A binder for this site must cover a patch of aromatic and aliphatic side chains while accommodating the acidic residues along its edge. Nonpolar groups generally gain from leaving water, whereas carboxylates need either water or a polar partner. The site lies on the helices of a sigma-70 family RNA polymerase sigma factor from Chloroflexota.

Target sequence: MVERTMSLIHRPQPEEKLVTHLIAAARQDPQVFGELYLLYAQPVFRYLYSRIGGIPEAEDVTAQTFLAALERFPKYRHDGYFASWLFSIARNKAMDYFRKHRKEASLDEAERIPADANLLQQVIKTERKAALSKLIRALPEEDQELIRLRYVAELSFAEIGHMLGQKEDTVKKTLYRLLAWLKVQLEDSHA

Starting minibinder, 64 residues: DEELRRMLYRLFRLFASYVANGHLTPEQRKELIELYEEFEREFGGPPFDDFAAFYRILMGERRQ

Folding the sequences together gives this model.
């Protein structure tokens, strides 16, 4: 049985009722913001690590994300999509990182999938993970981002749609098409 | 303000490192203690109400 060690030990998926309650409390008392941080630090870090590929760099951008979220929180108006709002900030900070480090990213290592995040699954066959990573890297960046948001950040289709300005059904159809394509490619490669 | 932002960045960075690794290094633990003392000195306490729980999580290895 393969489990995500960090996810299962430190943070379950946040309940919508709890998140709504904490947002209301934090709007009345900004010092409650720390509880929202505790709920989202791990999924935000995983998303940023999957995109950036280096642990110290992902730690830095995670910190920048939450600092920006804290600074902007007084103006945030909760519409049921806090995760979409937070991950939009994270995505923008990742883009700032790549803009600032564009020359390093273009030095042939920019195409590395964050294999270290997948190594925490360790008992999964390495050859199949390497093949999957290679196929995902061959996708357009837009499709890679959808995969990261859905399967690394674990956002719902509705949350991704809200974040990207797309209908939930469009996000769902696109992701299912990507999964079907990946499945065929992996079976053809190894069958 | 700018100093507060820098102190908050350091705090969020340490917690992100704990999230990533499941522990803090001895050097990071020393930095956390110093940062906590700076918050006490400059602002009369930590920046968040439940900071004791937050601090316990950041220390990670406070086994009894």
């Amino acid at each position: 049985m393969v489990e995500r060690t960090m996810s299962l030990i430190h943070r379950p998926q946040p309940e919508e009722k709890l998140v709504t309650h904490l947002i209301a409390a934090a709007r009345q008392d900004p010092q409650v913001f720390g509880e929202l941080y505790l709920l989202y630090a791990q999924p935000v870090f995983r998303y940023l690590y999957s995109r950036i590929g280096g642990i110290p760099e992902a730690e830095d951008v995670t910190a920048q994300t939450f600092l920006a979220a804290l600074e902007r929180f007084p103006k945030y108006r909760h519409d049921g999509y806090f995760a979409s709002w937070l991950f939009s900030i994270a995505r923008n900070k990742a883009m700032d990182y790549f803009r600032k480090h564009r020359k390093e990213a273009s030095l042939d290592e920019a195409e590395r999938i964050p294999a270290d995040a997948n190594l925490l699954q360790q008992v999964i066959k390495t050859e199949r993970k390497a093949a999957l990573s290679k196929l995902i890297r061959a996708l357009p960046e837009e499709d890679q981002e959808l995969i990261r948001l859905r399967y690394v950040a674990e956002l719902s289709f509705a949350e991704i749609g809200h974040m990207l300005g797309q209908k939930e059904d469009t996000v769902k159809k696109t992701l299912y098409r990507l999964l079907a394509w990946l499945k065929v490619q992996l079976e053809d490669s190894h069958a | 303000d700018e100093e507060l932002r820098r102190m908050l960045y350091r705090l969020f960075r340490l917690f992100a490192s704990y999230v990533a690794n499941g522990h803090l290094t001895p050097e990071q633990r020393k930095e956390l203690i110093e940062l906590y003392e700076e918050f006490e000195r400059e602002f009369g306490g930590p920046p968040f109400d439940d900071f004791a729980a937050f601090y316990r999580i950041l220390m990670g290895e406070r086994r009894q």

Every structure and outcome here is computed, and none comes from an experiment. Each variant introduces mutations into the parent sequence, meaning the best binder so far.

## Variant 1: Phe12 to Ile

Phe12, in the binder's first helix, lies against target Tyr37, Ala63, Phe66, Leu67 and Leu70. With Ile in its place, predicted binding is much weaker. No reliable bound arrangement emerges, so new contacts cannot be assigned. A smaller, branched side chain probably cannot replace the broad face of the ring.

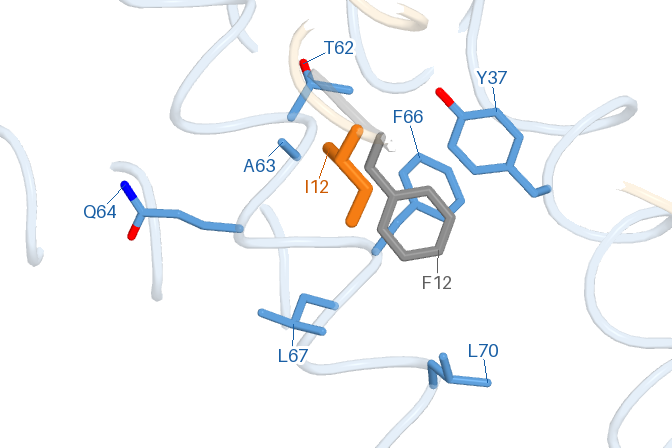
Phe12 to Ile is overlaid on the parent's pose, with the old side chain gray, the new one orange and target residues, including Tyr37, Phe66 and Leu67, blue. Throughout, dashed lines are the polar contacts of just the one model drawn; the text goes by what most predictions agree on, which may be fewer bonds.

## Variant 2: Phe12 to Val and Ala20 to Trp

Val replaces the same ring, while Trp replaces Ala20, which touches target Phe45 from farther along the helix. The pair is predicted to impair binding severely, and the binder cannot be placed with confidence. Val may underfill one site and Trp may crowd the other, but their effects cannot be separated.

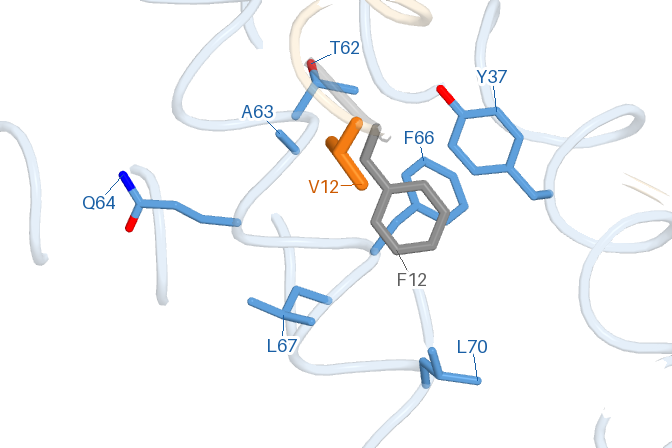
Phe12 to Val is overlaid on the parent's pose near target Tyr37, Phe66 and Leu67.

## Variant 3: Ala16 to His

Binder Ala16, in the first helix, rests on target Glu59 and Thr62, and its backbone hydrogen-bonds to target Tyr37. The modelled interaction gets much weaker with His. No dependable pose remains, which suggests that the helices approach too closely here to admit a ring.

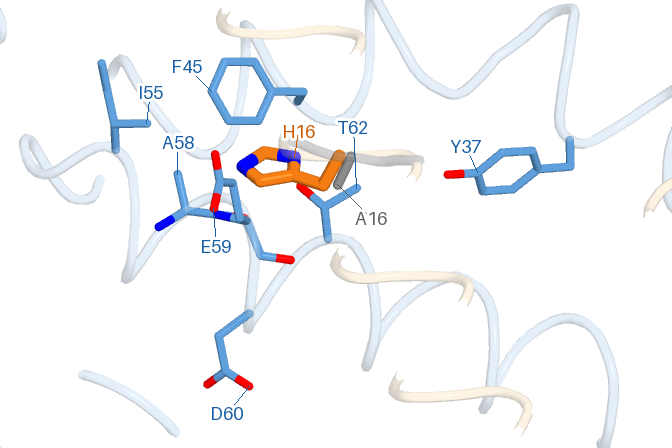
Ala16 to His is superimposed on the parent's pose beside target Tyr37, Glu59 and Thr62.

## Variant 4: Phe15 to His

The neighbouring binder residue, Phe15, leans on target Tyr37. Mutation to His is predicted to improve binding, and this variant becomes the parent sequence. His15 keeps the packing and adds a hydrogen bond to that tyrosine, while the bond from the binder's Ala16 backbone disappears. Imidazole probably suits a partner that is itself both aromatic and polar.

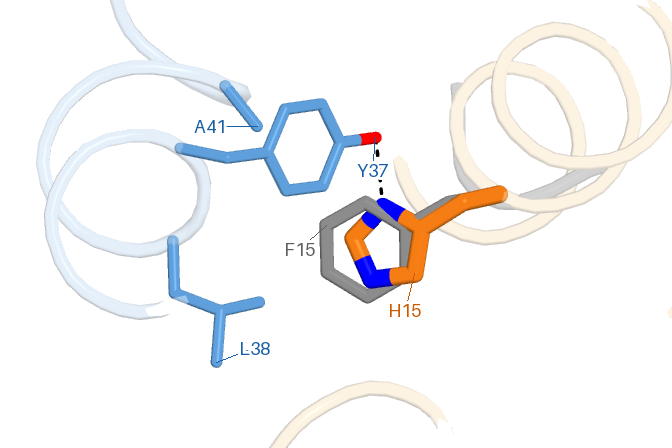
Phe15 to His is shown with target Tyr37, Leu38 and Ala41.

## Variant 5: Tyr9 to Arg

Tyr9, in the binder's first helix, hydrogen-bonds to target Asp60 and touches target Ala63. Predicted binding is far weaker with Arg. The new residue forms a salt bridge with Asp60 and lies against target Gln64, but binder Phe12, Arg13 and Ala20 lose contact with target Leu70, Ala63 and Glu59, respectively. The charge pair, even with new backbone hydrogen bonds to target Gln31, apparently fails to repay the disturbed packing.

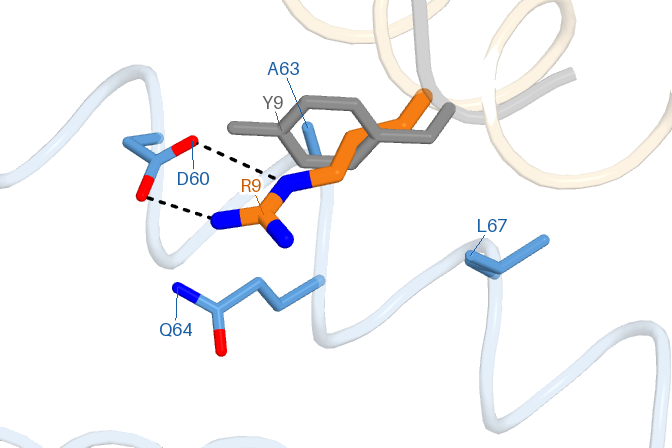
Tyr9 to Arg is shown with target Asp60, Ala63 and Gln64.

## Variant 6: Phe12 to Tyr

This mutation adds a hydroxyl to the binder ring seated among target Tyr37, Ala63, Phe66, Leu67 and Leu70. The modelled interaction gets weaker. Tyr12 keeps these partners except Leu70, and binder Ala20 and Asn21 lose contact with target Glu59. Placing a hydroxyl in largely nonpolar surroundings may be costly.

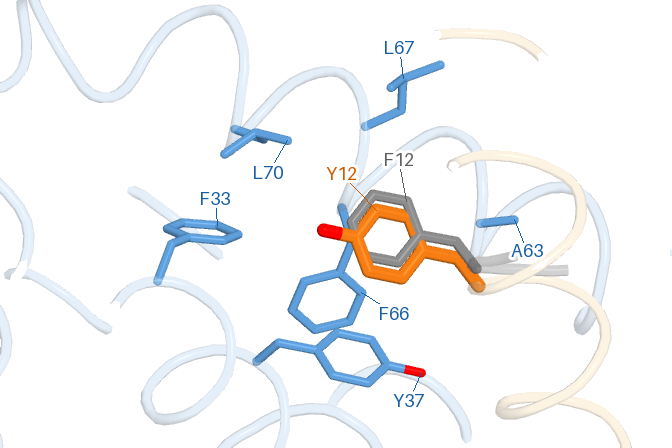
Phe12 to Tyr appears among target Tyr37, Phe66, Leu67 and Leu70.

## Variant 7: Phe48 to Leu

From a binder loop, Phe48 reaches target Gln31, Phe33, Gly34 and Leu70. Leu is predicted to impair binding. It makes no lasting contact with the target, and the binder shifts position, suggesting that the larger, flat ring anchors the loop.

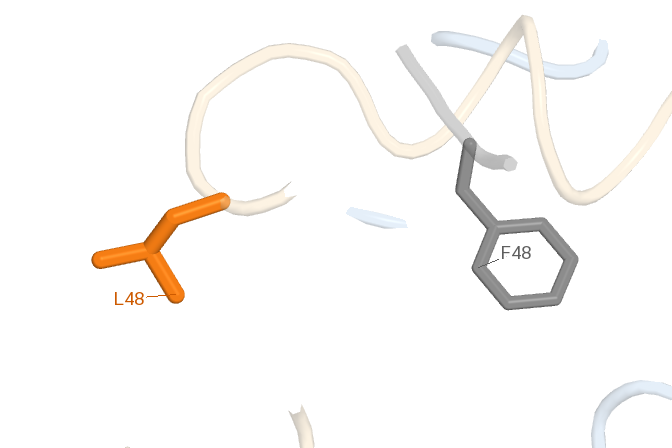
Phe48 to Leu is shown with the old binder overlaid on the new pose and no target residue near enough to draw.

## Variant 8: Asp50 to Met

Asp50, in the binder's third helix, touches target Gly34, Glu35 and Leu38. It hydrogen-bonds to the Glu35 backbone but also sits near that residue's negative charge. With Met, predicted binding is stronger, and the mutation joins His15 in the parent sequence.

Met50 lies against target Gly34, Tyr37 and Leu38. Binder Pro47 and Asp49 gain backbone hydrogen bonds to target Gln31, although binder Phe51 loses its contact with Tyr37. Relief of charge repulsion and better nonpolar packing probably both contribute.

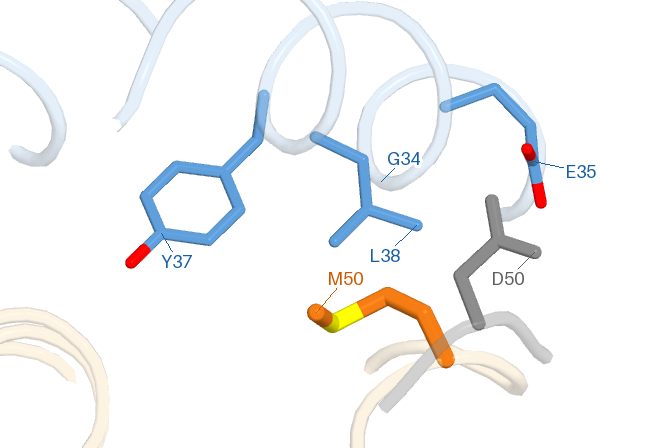
Asp50 to Met is shown with target Gly34, Glu35, Tyr37 and Leu38.

## Variant 9: Phe12 to Tyr

In the parent sequence carrying Met50, Phe12 still contacts target Tyr37, Ala63, Phe66, Leu67 and Leu70. Mutation to Tyr makes the modelled interaction much weaker. Only the Leu70 contact disappears, and the hydroxyl gains no hydrogen bond to the target. The contacts do not explain why the penalty is larger this time.

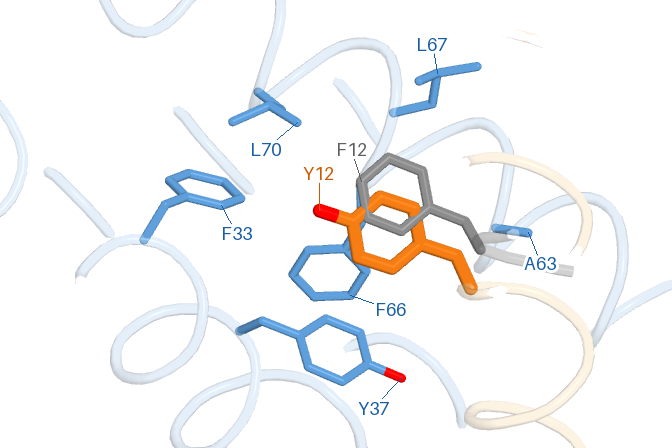
Phe12 to Tyr is shown beside target Phe33, Tyr37, Phe66 and Leu70.

## Variant 10: Leu8 to Ile and Val19 to Ile

In the binder's first helix, Leu8 touches target Leu67 and Val19 touches target Gln42. Changing both to Ile is predicted to improve binding, and both are carried forward.

Ile8 contacts target Leu67 and Leu70, while binder Phe12 gives up Leu70. Ile19 spans target Ala41, Gln42 and Phe45. These modest changes of shape and size seem to extend the packing at both ends of the patch, though neither can be credited alone.

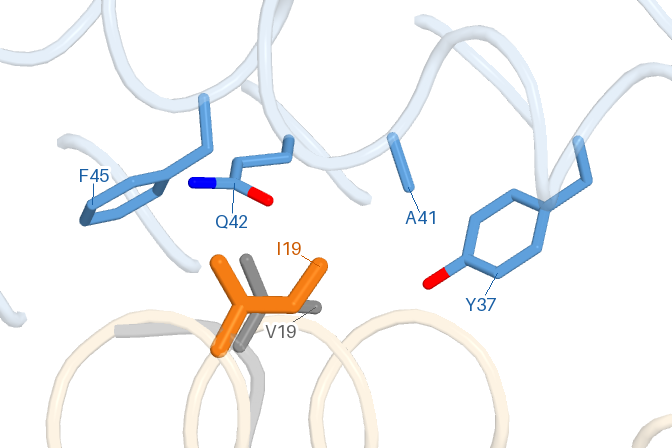
Val19 to Ile is shown with target Ala41, Gln42 and Phe45.

## Variant 11: Ser17 to Ala

Ser17, in the binder's first helix, touches target Glu59 and hydrogen-bonds to it. Predicted binding is essentially unchanged with Ala, and the parent sequence keeps Ser. Ala17 only grazes the glutamate. The lost bond may be worth little because water can take its place.

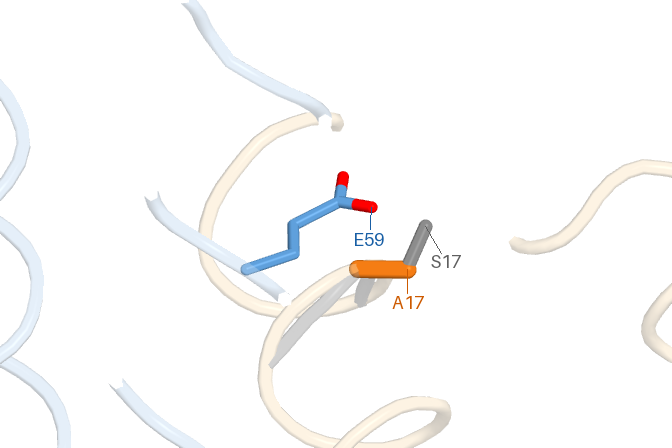
Ser17 to Ala is shown beside target Glu59.

## Variant 12: Phe12 to Tyr

Binder Phe12 now sits against target Tyr37, Ala63, Phe66 and Leu67. Its mutation to Tyr is predicted to impair binding. Tyr12 retains all these partners, so loss of target Leu70 cannot be the general explanation. The cost of taking a hydroxyl out of water is a likelier common cause.

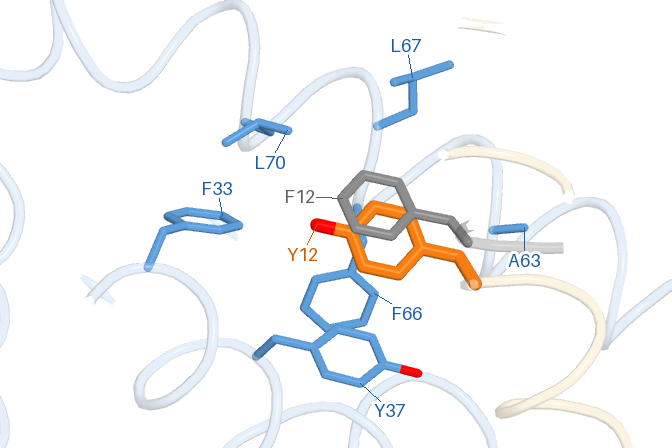
Phe12 to Tyr is drawn among target Tyr37, Ala63, Phe66 and Leu67.

## Variant 13: Ala53 to His

Ala53, in the binder's third helix, has no persistent contact with the target. With His, the modelled interaction stays about the same, and the parent sequence is retained. His53 also finds no regular partner, consistent with a position outside the interface.

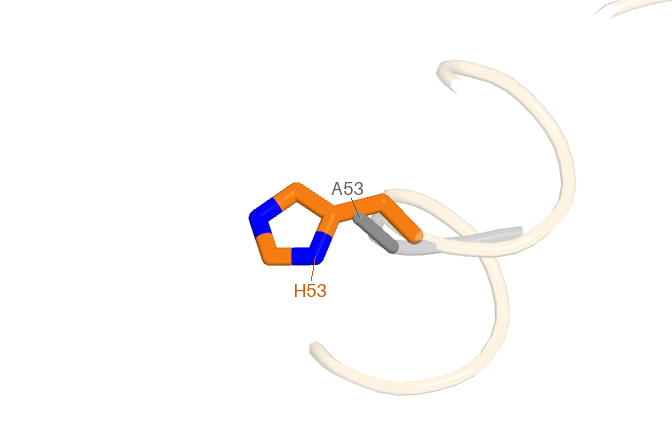
Ala53 to His is shown with no target residue close enough to draw.

## Variant 14: Pro46 to Arg

Binder Pro46 lies in the loop and just brushes target Gln31. Predicted binding is much weaker with Arg, which makes no stable target contact. Binder Phe48 loses target Phe33 and Gly34, and binder Met50 loses target Tyr37, although other third-helix residues gain contacts. Proline's restricted backbone probably helps position the loop.

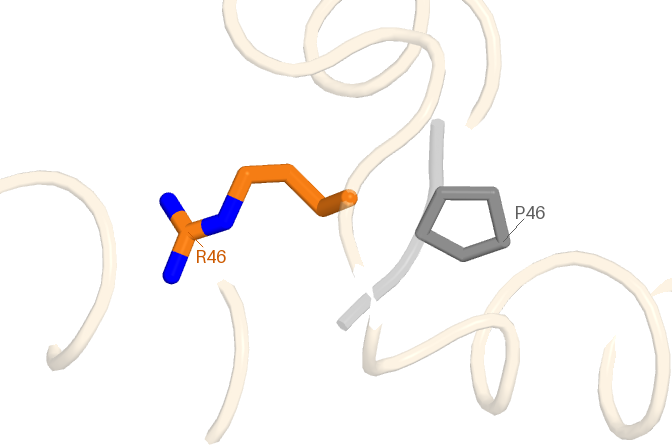
Pro46 to Arg is shown with the old binder superimposed on the new pose and no target residue within drawing range.

## Variant 15: Ala16 to Asp

The methyl group of binder Ala16 remains against target Glu59 and Thr62. Asp is predicted to impair binding greatly, leaving no trustworthy pose. Repulsion from Glu59 may contribute, but lack of room would account for both Asp and His.

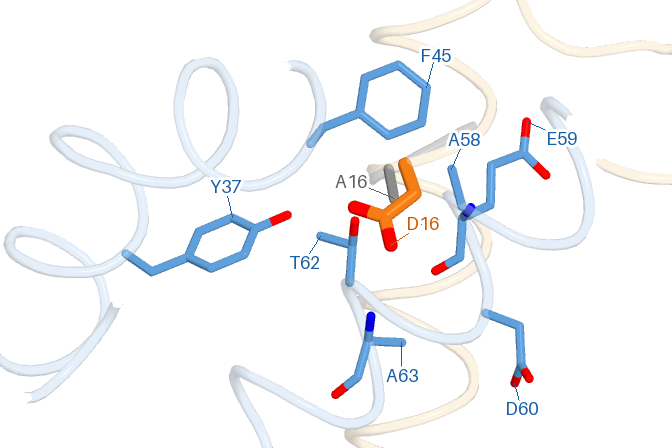
Ala16 to Asp is overlaid on the parent's pose near target Glu59, Asp60 and Thr62.

## Variant 16: Phe12 to Tyr and Pro46 to Arg

These mutations alter the binder ring touching target Tyr37, Ala63, Phe66 and Leu67, and the loop proline skimming target Gln31. The modelled interaction gets far weaker. Tyr12 keeps the ring's partners, Arg46 has no consistent one, and binder Phe48 again loses target Phe33 and Gly34. Each mutation is unfavorable alone, and neither appears to rescue the other.

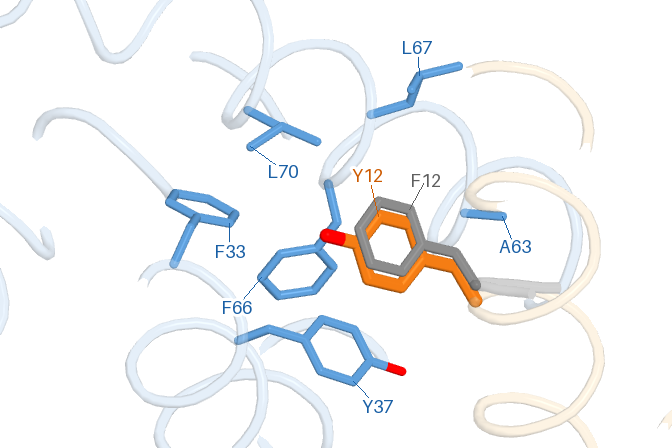
Phe12 to Tyr is shown with target Tyr37, Ala63, Phe66 and Leu67.

## The resulting design

Variant 10 is the best overall, with predicted binding much stronger than at the start and a confidently modelled interface. It carries Leu8 to Ile, Phe15 to His, Val19 to Ile and Asp50 to Met.

Final sequence: DEELRRMIYRLFRLHASYIANGHLTPEQRKELIELYEEFEREFGGPPFDMFAAFYRILMGERRQ

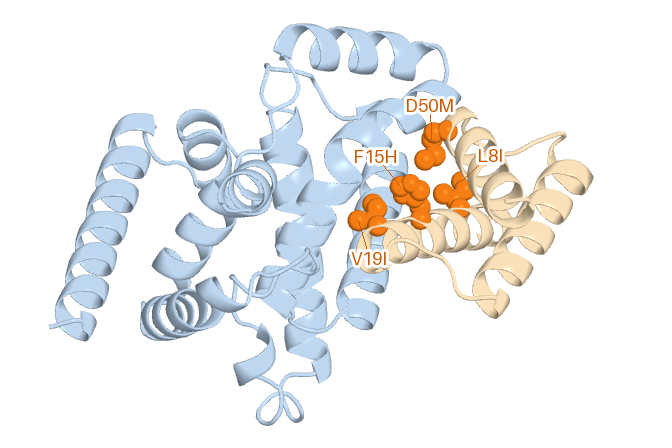
The final complex shows the target in pale blue and the binder in pale orange, with side chains that differ from the start as orange spheres.

The predictions favor a binder built around Phe at positions 12 and 48, a small Ala at 16 and a Pro at 46 that probably shapes the loop. Around these, they prefer His15, a ring able to hydrogen-bond to target Tyr37, and uncharged Met50 against target Gly34, Tyr37 and Leu38. Ile8 and Ile19, as a pair, widen the nonpolar contact. At the acidic edge, binder Arg5 and Arg13 form salt bridges with target Glu71 and Glu59, though neither is tested by mutation, and Tyr9 is preferred to Arg opposite target Asp60.

Binder positions 17 and 53 tolerate the mutations tried. The changes to avoid, according to the predictions, are smaller aliphatic residues at 12 or 48, a ring hydroxyl at 12, bulk or charge at 16, Arg at 9 or 46, and an acid at 50 beside target Glu35.